# Shaping a nanobody against Immunity protein 22

The target is Immunity protein 22 from Fibrobacter, or possibly one domain of it.

Target sequence: MENDTFGGAILAWVKSAKAFLKVQAGTGDNLLEEDIREGFTDYCLWSTFRPESIDTDGELNMECLDSGMVLFRENCTPGEALESSYRQAFGKDFDRNDVIILMRGNDEQP

Starting nanobody sequence: DVQLQESGGGLVQAGGSLRLSCAASGSTSGIFIWGWWRQAPGKEREFVARIIAKEVIELADSVKGRFTISIDSAENTLALQMNRLKPEDTAVYYCFAFSWGSYWGQGTQVTVSS

Folding the sequences together gives this model.
């Protein structure tokens, strides 16, 4: 049986938003008791950010635009985590052509 | 952990063209943003052009239609083709890469004479 559970992180560029979307696997310890009572067993955290300016030390500043949490009643897959985070972050149906995946939690490469 | 080396700068007359190259070495597989910034004497460093996620191109308004940016993945080099150059394009051009940290080349001088 292949294990398709999301464990790690995804980084993608979202063309329509001109921003990065980062999605991180959650740990069970961060679920609220009321969420557990509602049947949620898994979650992921997402944030959006974009490159802004170069600071005085020559470091690229990344502006955090938004962040959130998606709850799941089963262990999410990497695809489910990305799609659900995209939907929550941007309020629209997931469009694979709108994203360029740079890193995946279940990918062998960073 | 990423090393960048620019080349291709020089002196050119207004209206001319120049092609800059930036060779990358070291831990280059994780570069998410690769591009060019420039700094004229007495001015702050300013954005010129970049490629995000190896395919999304952004150009400063002042160079749109005149400059083109591309990556040669086989040679691991970034190129900036500069056409219809103007005296105000005179600057030191710096290659820049972002891979969980910011990396800069040493710069290459571009001088556009009238």

Every verdict on binding here comes from assessing a predicted structure, so both structures and outcomes are computed, not measured.

## The CDR3 edge

What happens with arginine in place of the binder's Ser102, in CDR3 (numbering each chain sequentially)? The result is a large predicted loss. Serine hydrogen-bonds to the target's Glu59 and the backbone of Leu60, whereas the arginine candidate cannot be placed reliably on the target. A nearby glutamate evidently does not guarantee room for a long, positive side chain.

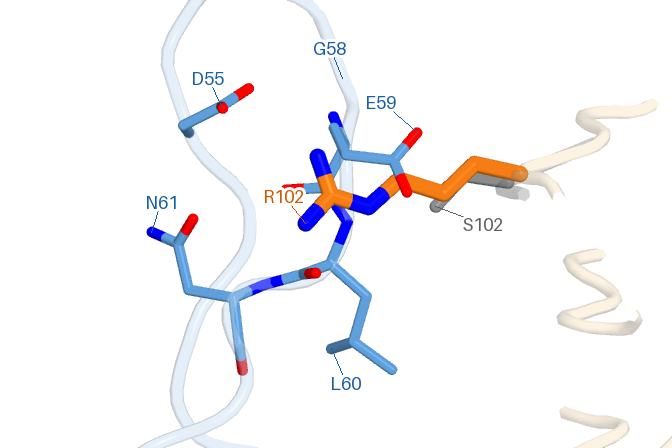
Arginine (orange) in place of Ser102 (gray), laid onto the earlier design's pose, with target residues including Glu59 and Leu60 in blue. Dashes in these pictures mark polar contacts in a single prediction; only those that persist from model to model count as bonds in the text.

How does isoleucine in place of Ser102 fare? It is expected to give a weaker binder, so the starting design remains the running best. Isoleucine has no hydroxyl, loses the hydrogen bonds to the target's Glu59 and Leu60, and only grazes Gly58.

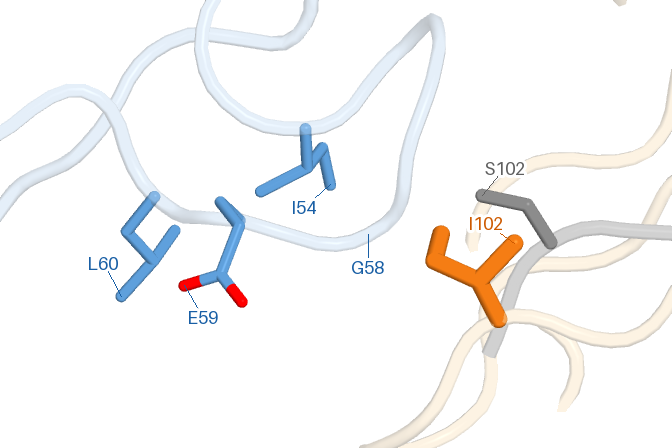
Isoleucine in place of Ser102, near target Gly58, Glu59 and Leu60.

## The hydrophobic center and its rim

What about tryptophan in place of both Phe32 in CDR1 and Phe98 in CDR3? The modelled interface improves, and this candidate becomes the running best. Position 32 keeps the target's Leu11 and Leu102, position 98 keeps Leu60 and Met62, and both larger rings reach Phe20. Extra nonpolar packing probably helps, though this candidate alone cannot say which mutation matters.

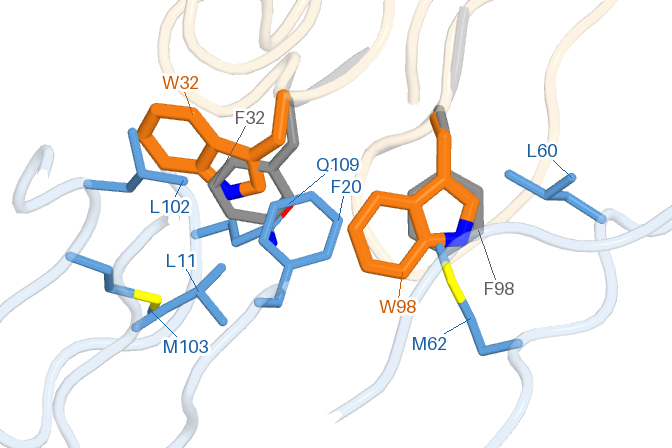
Tryptophans in place of Phe32 and Phe98, with target Leu11, Phe20, Leu60, Met62 and Leu102.

What follows from lysine in place of Arg50 and proline in place of Glu55, both in CDR2? The candidate is predicted to bind more weakly and is dropped. Lysine loses arginine's contact with the target's Pro51, and proline only brushes Ile100, against which glutamate rests. Either loss of packing could be responsible.

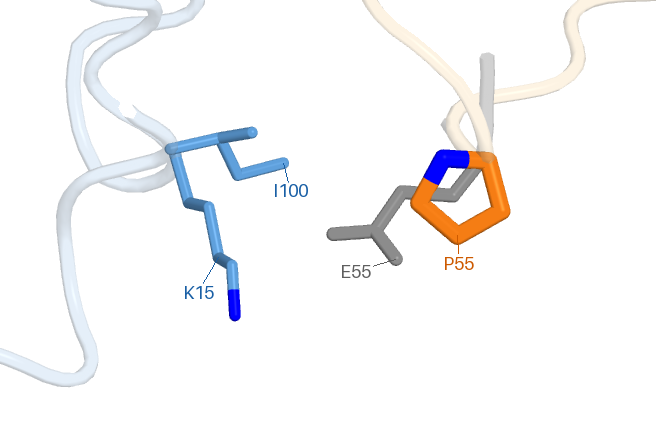
Proline in place of Glu55, with target Lys15 and Ile100.

How does the interface respond to isoleucine in place of Trp98 in CDR3? It deteriorates sharply in the model, so tryptophan stays. The broad ring spans the target's Phe20, Leu60 and Met62, while the isoleucine candidate has no dependable binding arrangement. A short, branched side chain probably cannot cover that patch.

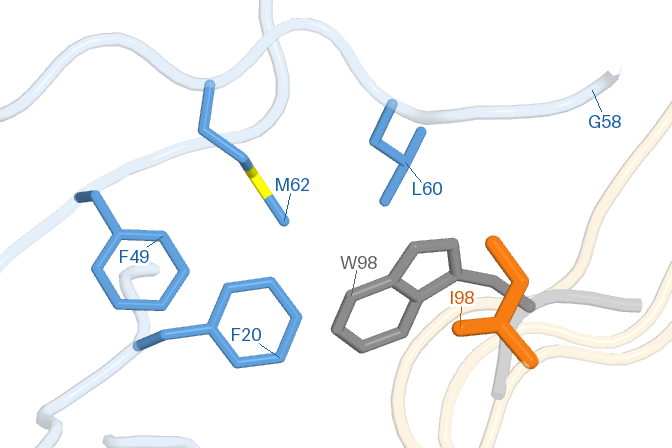
Isoleucine in place of Trp98, with target Phe20, Leu60 and Met62.

And leucine in place of Phe96, also in CDR3? This is a predicted loss and is not kept. Phenylalanine touches both Ile54 and Leu60 on the target, but leucine reaches only Leu60, suggesting that size matters here as well as hydrophobicity.

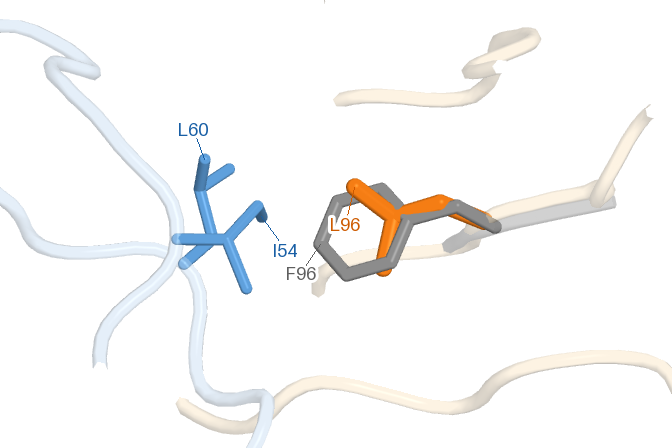
Leucine in place of Phe96, with target Ile54 and Leu60.

What does phenylalanine in place of Trp32 do, restoring the original CDR1? The candidate is predicted to bind more tightly and becomes the running best. Both rings contact the target's Leu11, Phe20 and Leu102, but the binder's Trp98 now also reaches Phe49, so the smaller ring may let the surfaces settle together. Trp98 is now the only difference from the start, which isolates it as a favorable mutation.

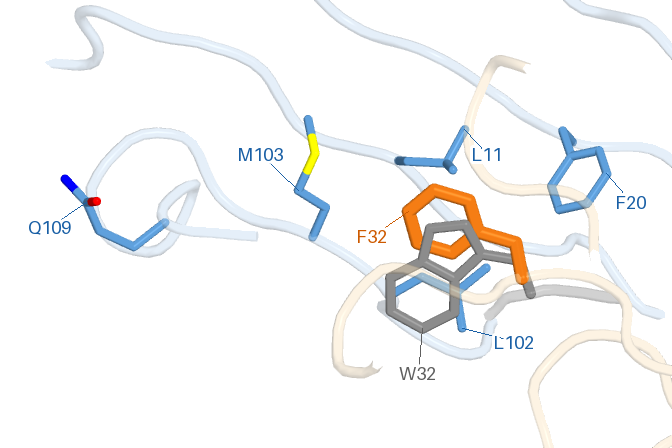
Phenylalanine in place of Trp32, with target Leu11, Phe20 and Leu102.

## CDR2 and the neighboring loops

What comes of phenylalanine in place of Val56 in CDR2, with asparagine in place of Ser102 in CDR3? The candidate is expected to be a much weaker binder and is set aside. Where valine skims the target's Trp13 and Ile100, phenylalanine lies against Trp13 and Lys18. Asparagine retains hydrogen bonds to Glu59 and the Leu60 backbone. These contacts do not explain the result.

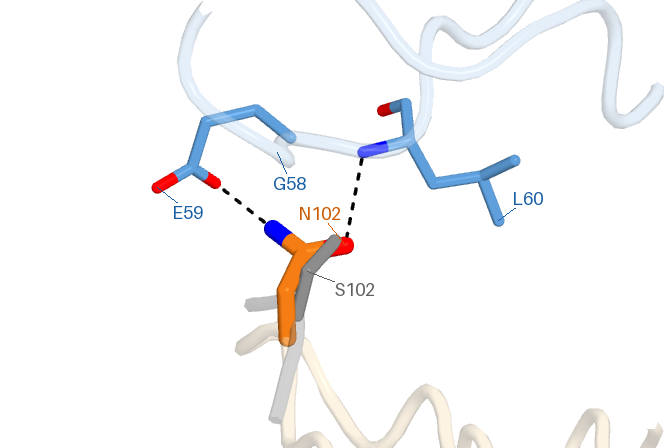
Asparagine in place of Ser102, with target Gly58, Glu59 and Leu60.

How does arginine in place of Lys54 in CDR2 compare? Predicted binding is about the same, and lysine stays. Both side chains are positive and neither holds a consistent contact with the target, which likely explains the indifference.

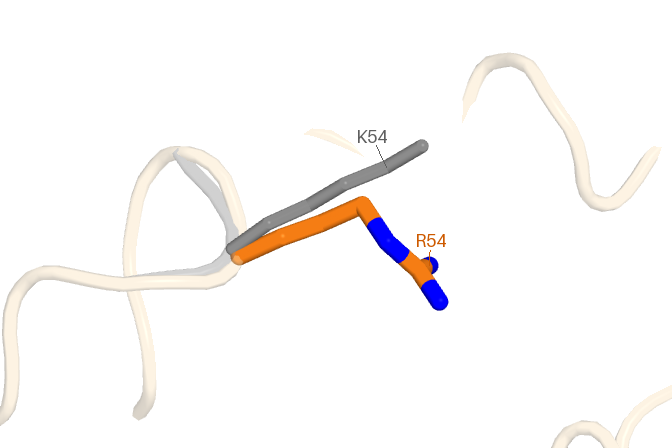
Arginine in place of Lys54, with no target residue near enough to draw.

What about leucine in place of Phe32 in CDR1, with alanine in place of Val56 in CDR2? The modelled interface deteriorates greatly, and neither mutation is kept. Leucine holds the target's Leu102 but gives up Leu11 and Phe20, and the binder's Trp98 loses Phe20 and Phe49. Alanine does rest against the target's Trp13. Thinner central packing is a plausible cause, although the two effects are not separated.

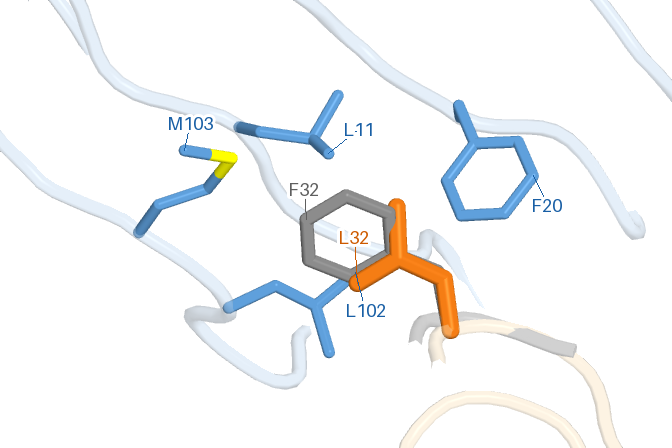
Leucine in place of Phe32, with target Leu11, Phe20, Leu102 and Met103.

What if leucine in place of Phe32 comes with proline in place of Ile52 in CDR2? The predicted loss is large, leaving the running best unchanged. Leucine retains only the target's Leu11 and proline only Trp13, so both lose Phe20, as does the binder's Trp98. Uncovering that ring is probably costly, and proline may also strain the loop.

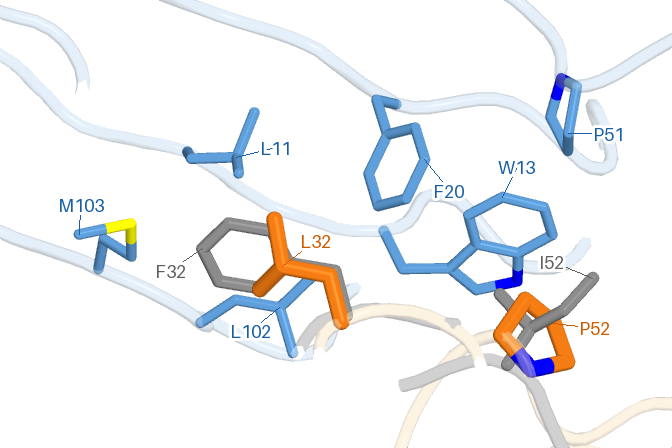
Leucine in place of Phe32 and proline in place of Ile52, with target Leu11, Trp13, Phe20 and Leu102.

## The CDR3 face and its flanking loops

How do glutamine in place of Ser27 in CDR1 and threonine in place of Phe96 in CDR3 fare? The candidate is predicted to bind far more weakly and is discarded. Position 27 has no lasting target contact either way, while threonine loses phenylalanine's packing against the target's Ile54 and Leu60. Position 96 is the likelier cause, in keeping with the leucine result there.

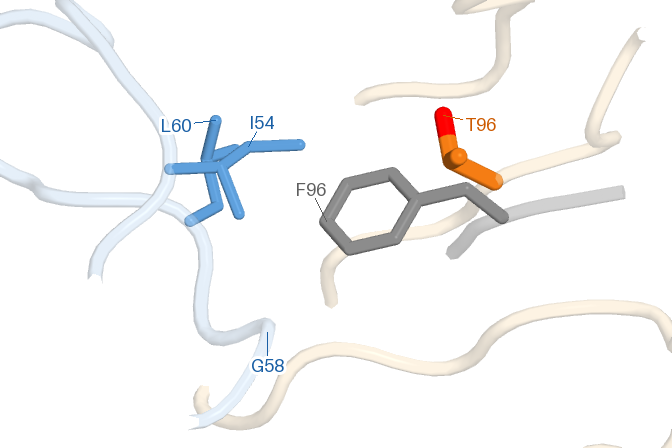
Threonine in place of Phe96, with target Ile54, Gly58 and Leu60.

What is the effect of leucine in place of Trp100 in CDR3? It brings a large predicted loss, so tryptophan remains. Its double ring lies against the target's Leu11, Lys22, Phe49 and Met103, whereas leucine just skims Leu11 and Met103. This surface appears to need a wide side chain.

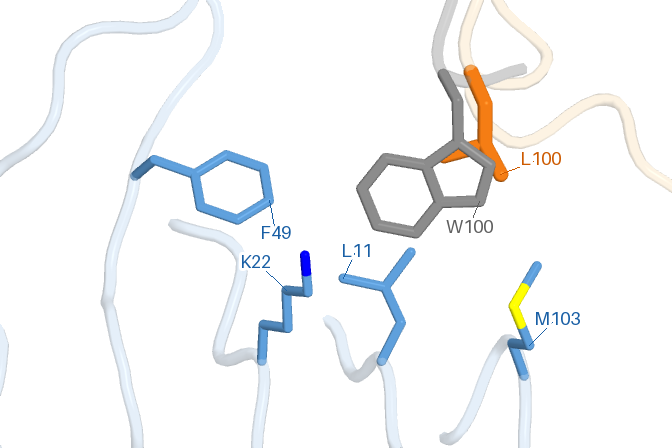
Leucine in place of Trp100, with target Leu11, Lys22, Phe49 and Met103.

And next door, lysine in place of Gly101? The modelled interface is about as good as before, and the mutation is not adopted. Both residues make only glancing contact with the target's Glu59. The binder's Ser102 gains a backbone hydrogen bond to Glu59, while its Ala53 and Trp100 lose the target's Trp13 and Phe49 respectively, shifts that may cancel.

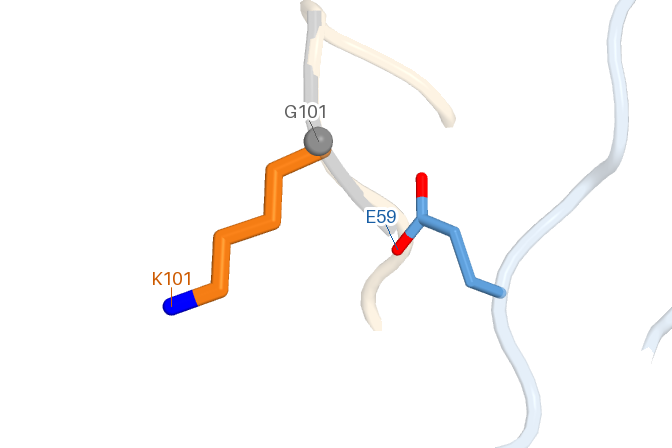
Lysine in place of Gly101, with target Glu59.

What happens with aspartate in place of Ser27 in CDR1 and threonine in place of Ile52 in CDR2? This is expected to be a far weaker binder, with no trustworthy placement on the target, and it is dropped. Ser27 has no stable contact to lose, but Ile52 sits against the target's Trp13 and Phe20. A smaller, polar threonine may suit those rings poorly, though the added charge could also contribute.

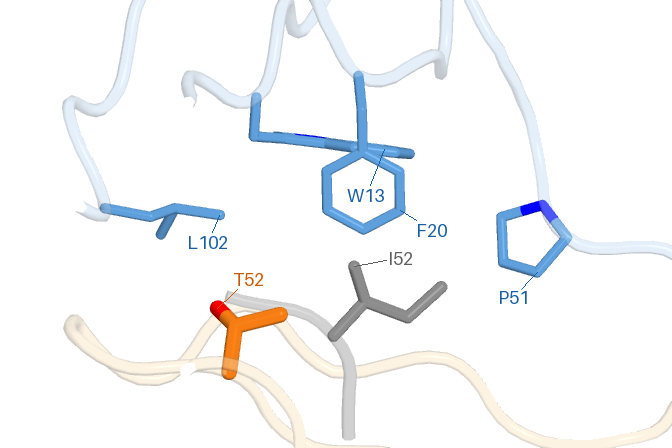
Threonine in place of Ile52, with target Trp13, Phe20, Pro51 and Leu102.

How about isoleucine in place of Trp100 and lysine in place of Ser102, both in CDR3? The modelled interface deteriorates severely, and the running best stands. No reliable complex emerges, so the new contacts are unknown. The mutations plausibly disrupt both tryptophan's packing around the target's Leu11 and Met103 and serine's hydrogen bonds to Glu59 and Leu60.

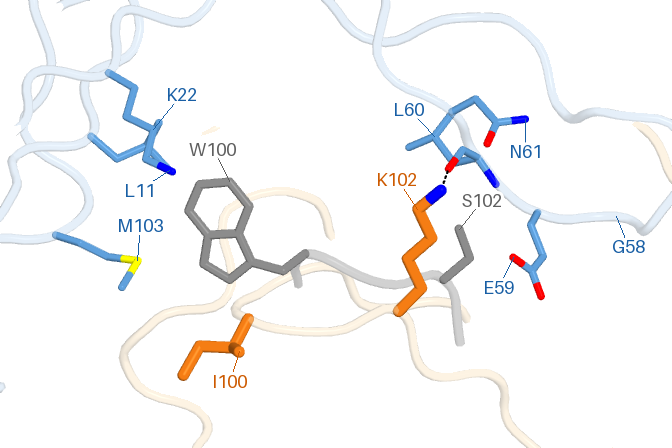
Isoleucine in place of Trp100 and lysine in place of Ser102, with target Leu11, Glu59, Leu60 and Met103.

What results from threonine in place of Val56 in CDR2, with lysine in place of Gly101 in CDR3? The pair gives a predicted gain and becomes the running best. Threonine is close to valine in size but carries a hydroxyl, and it turns a faint touch on the target's Trp13 into packing and a hydrogen bond. Lysine still only brushes Glu59. Elsewhere, the binder's Glu55 reaches the target's Lys15, and Ser102 regains its backbone hydrogen bond to Glu59. Since Lys101 alone makes little difference, the gain probably comes from Thr56 or from the combination.

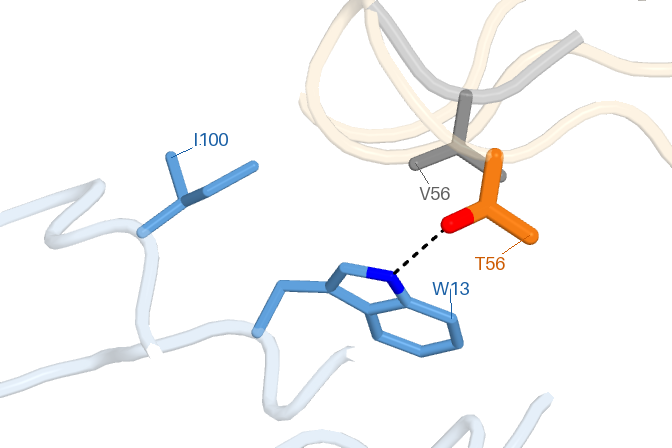
Threonine in place of Val56, with target Trp13 and Ile100.

## The whole interface

This last candidate is the best overall and is predicted to bind much more tightly than the start. It carries threonine in place of Val56, tryptophan in place of Phe98 and lysine in place of Gly101.

Final nanobody sequence: DVQLQESGGGLVQAGGSLRLSCAASGSTSGIFIWGWWRQAPGKEREFVARIIAKETIELADSVKGRFTISIDSAENTLALQMNRLKPEDTAVYYCFAWSWKSYWGQGTQVTVSS

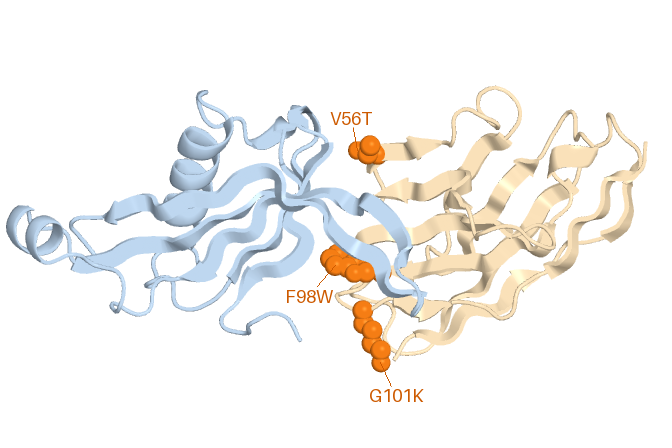
The final complex, with the target pale blue, the binder pale orange and the side chains that differ from the start as orange spheres.

The predictions favor a binder that covers the target's hydrophobic strand residues with well-sized aromatic rings. Phe96 bridges the target's Ile54 and Leu60, Trp98 spans Phe20, Leu60 and Met62, and Trp100 covers Leu11, Lys22 and Met103. At binder position 32, phenylalanine is preferred to tryptophan, so bigger is not always better. The binder's Ile52 adds nonpolar packing against the target's Trp13 and Phe20.

Around this center, the predictions favor small hydroxyl side chains: Ser102 for the target's Glu59 and Leu60 backbone, and probably Thr56 for Trp13. Binder positions 54 and 101 tolerate the positive residues tried. The models argue against shrinking the rings at 96, 98 or 100 and against bulky replacements for Ser102. On the less certain evidence of paired mutations, they also discourage leucine at 32, proline or threonine at 52, and replacing the binder's Arg50 and Glu55 together.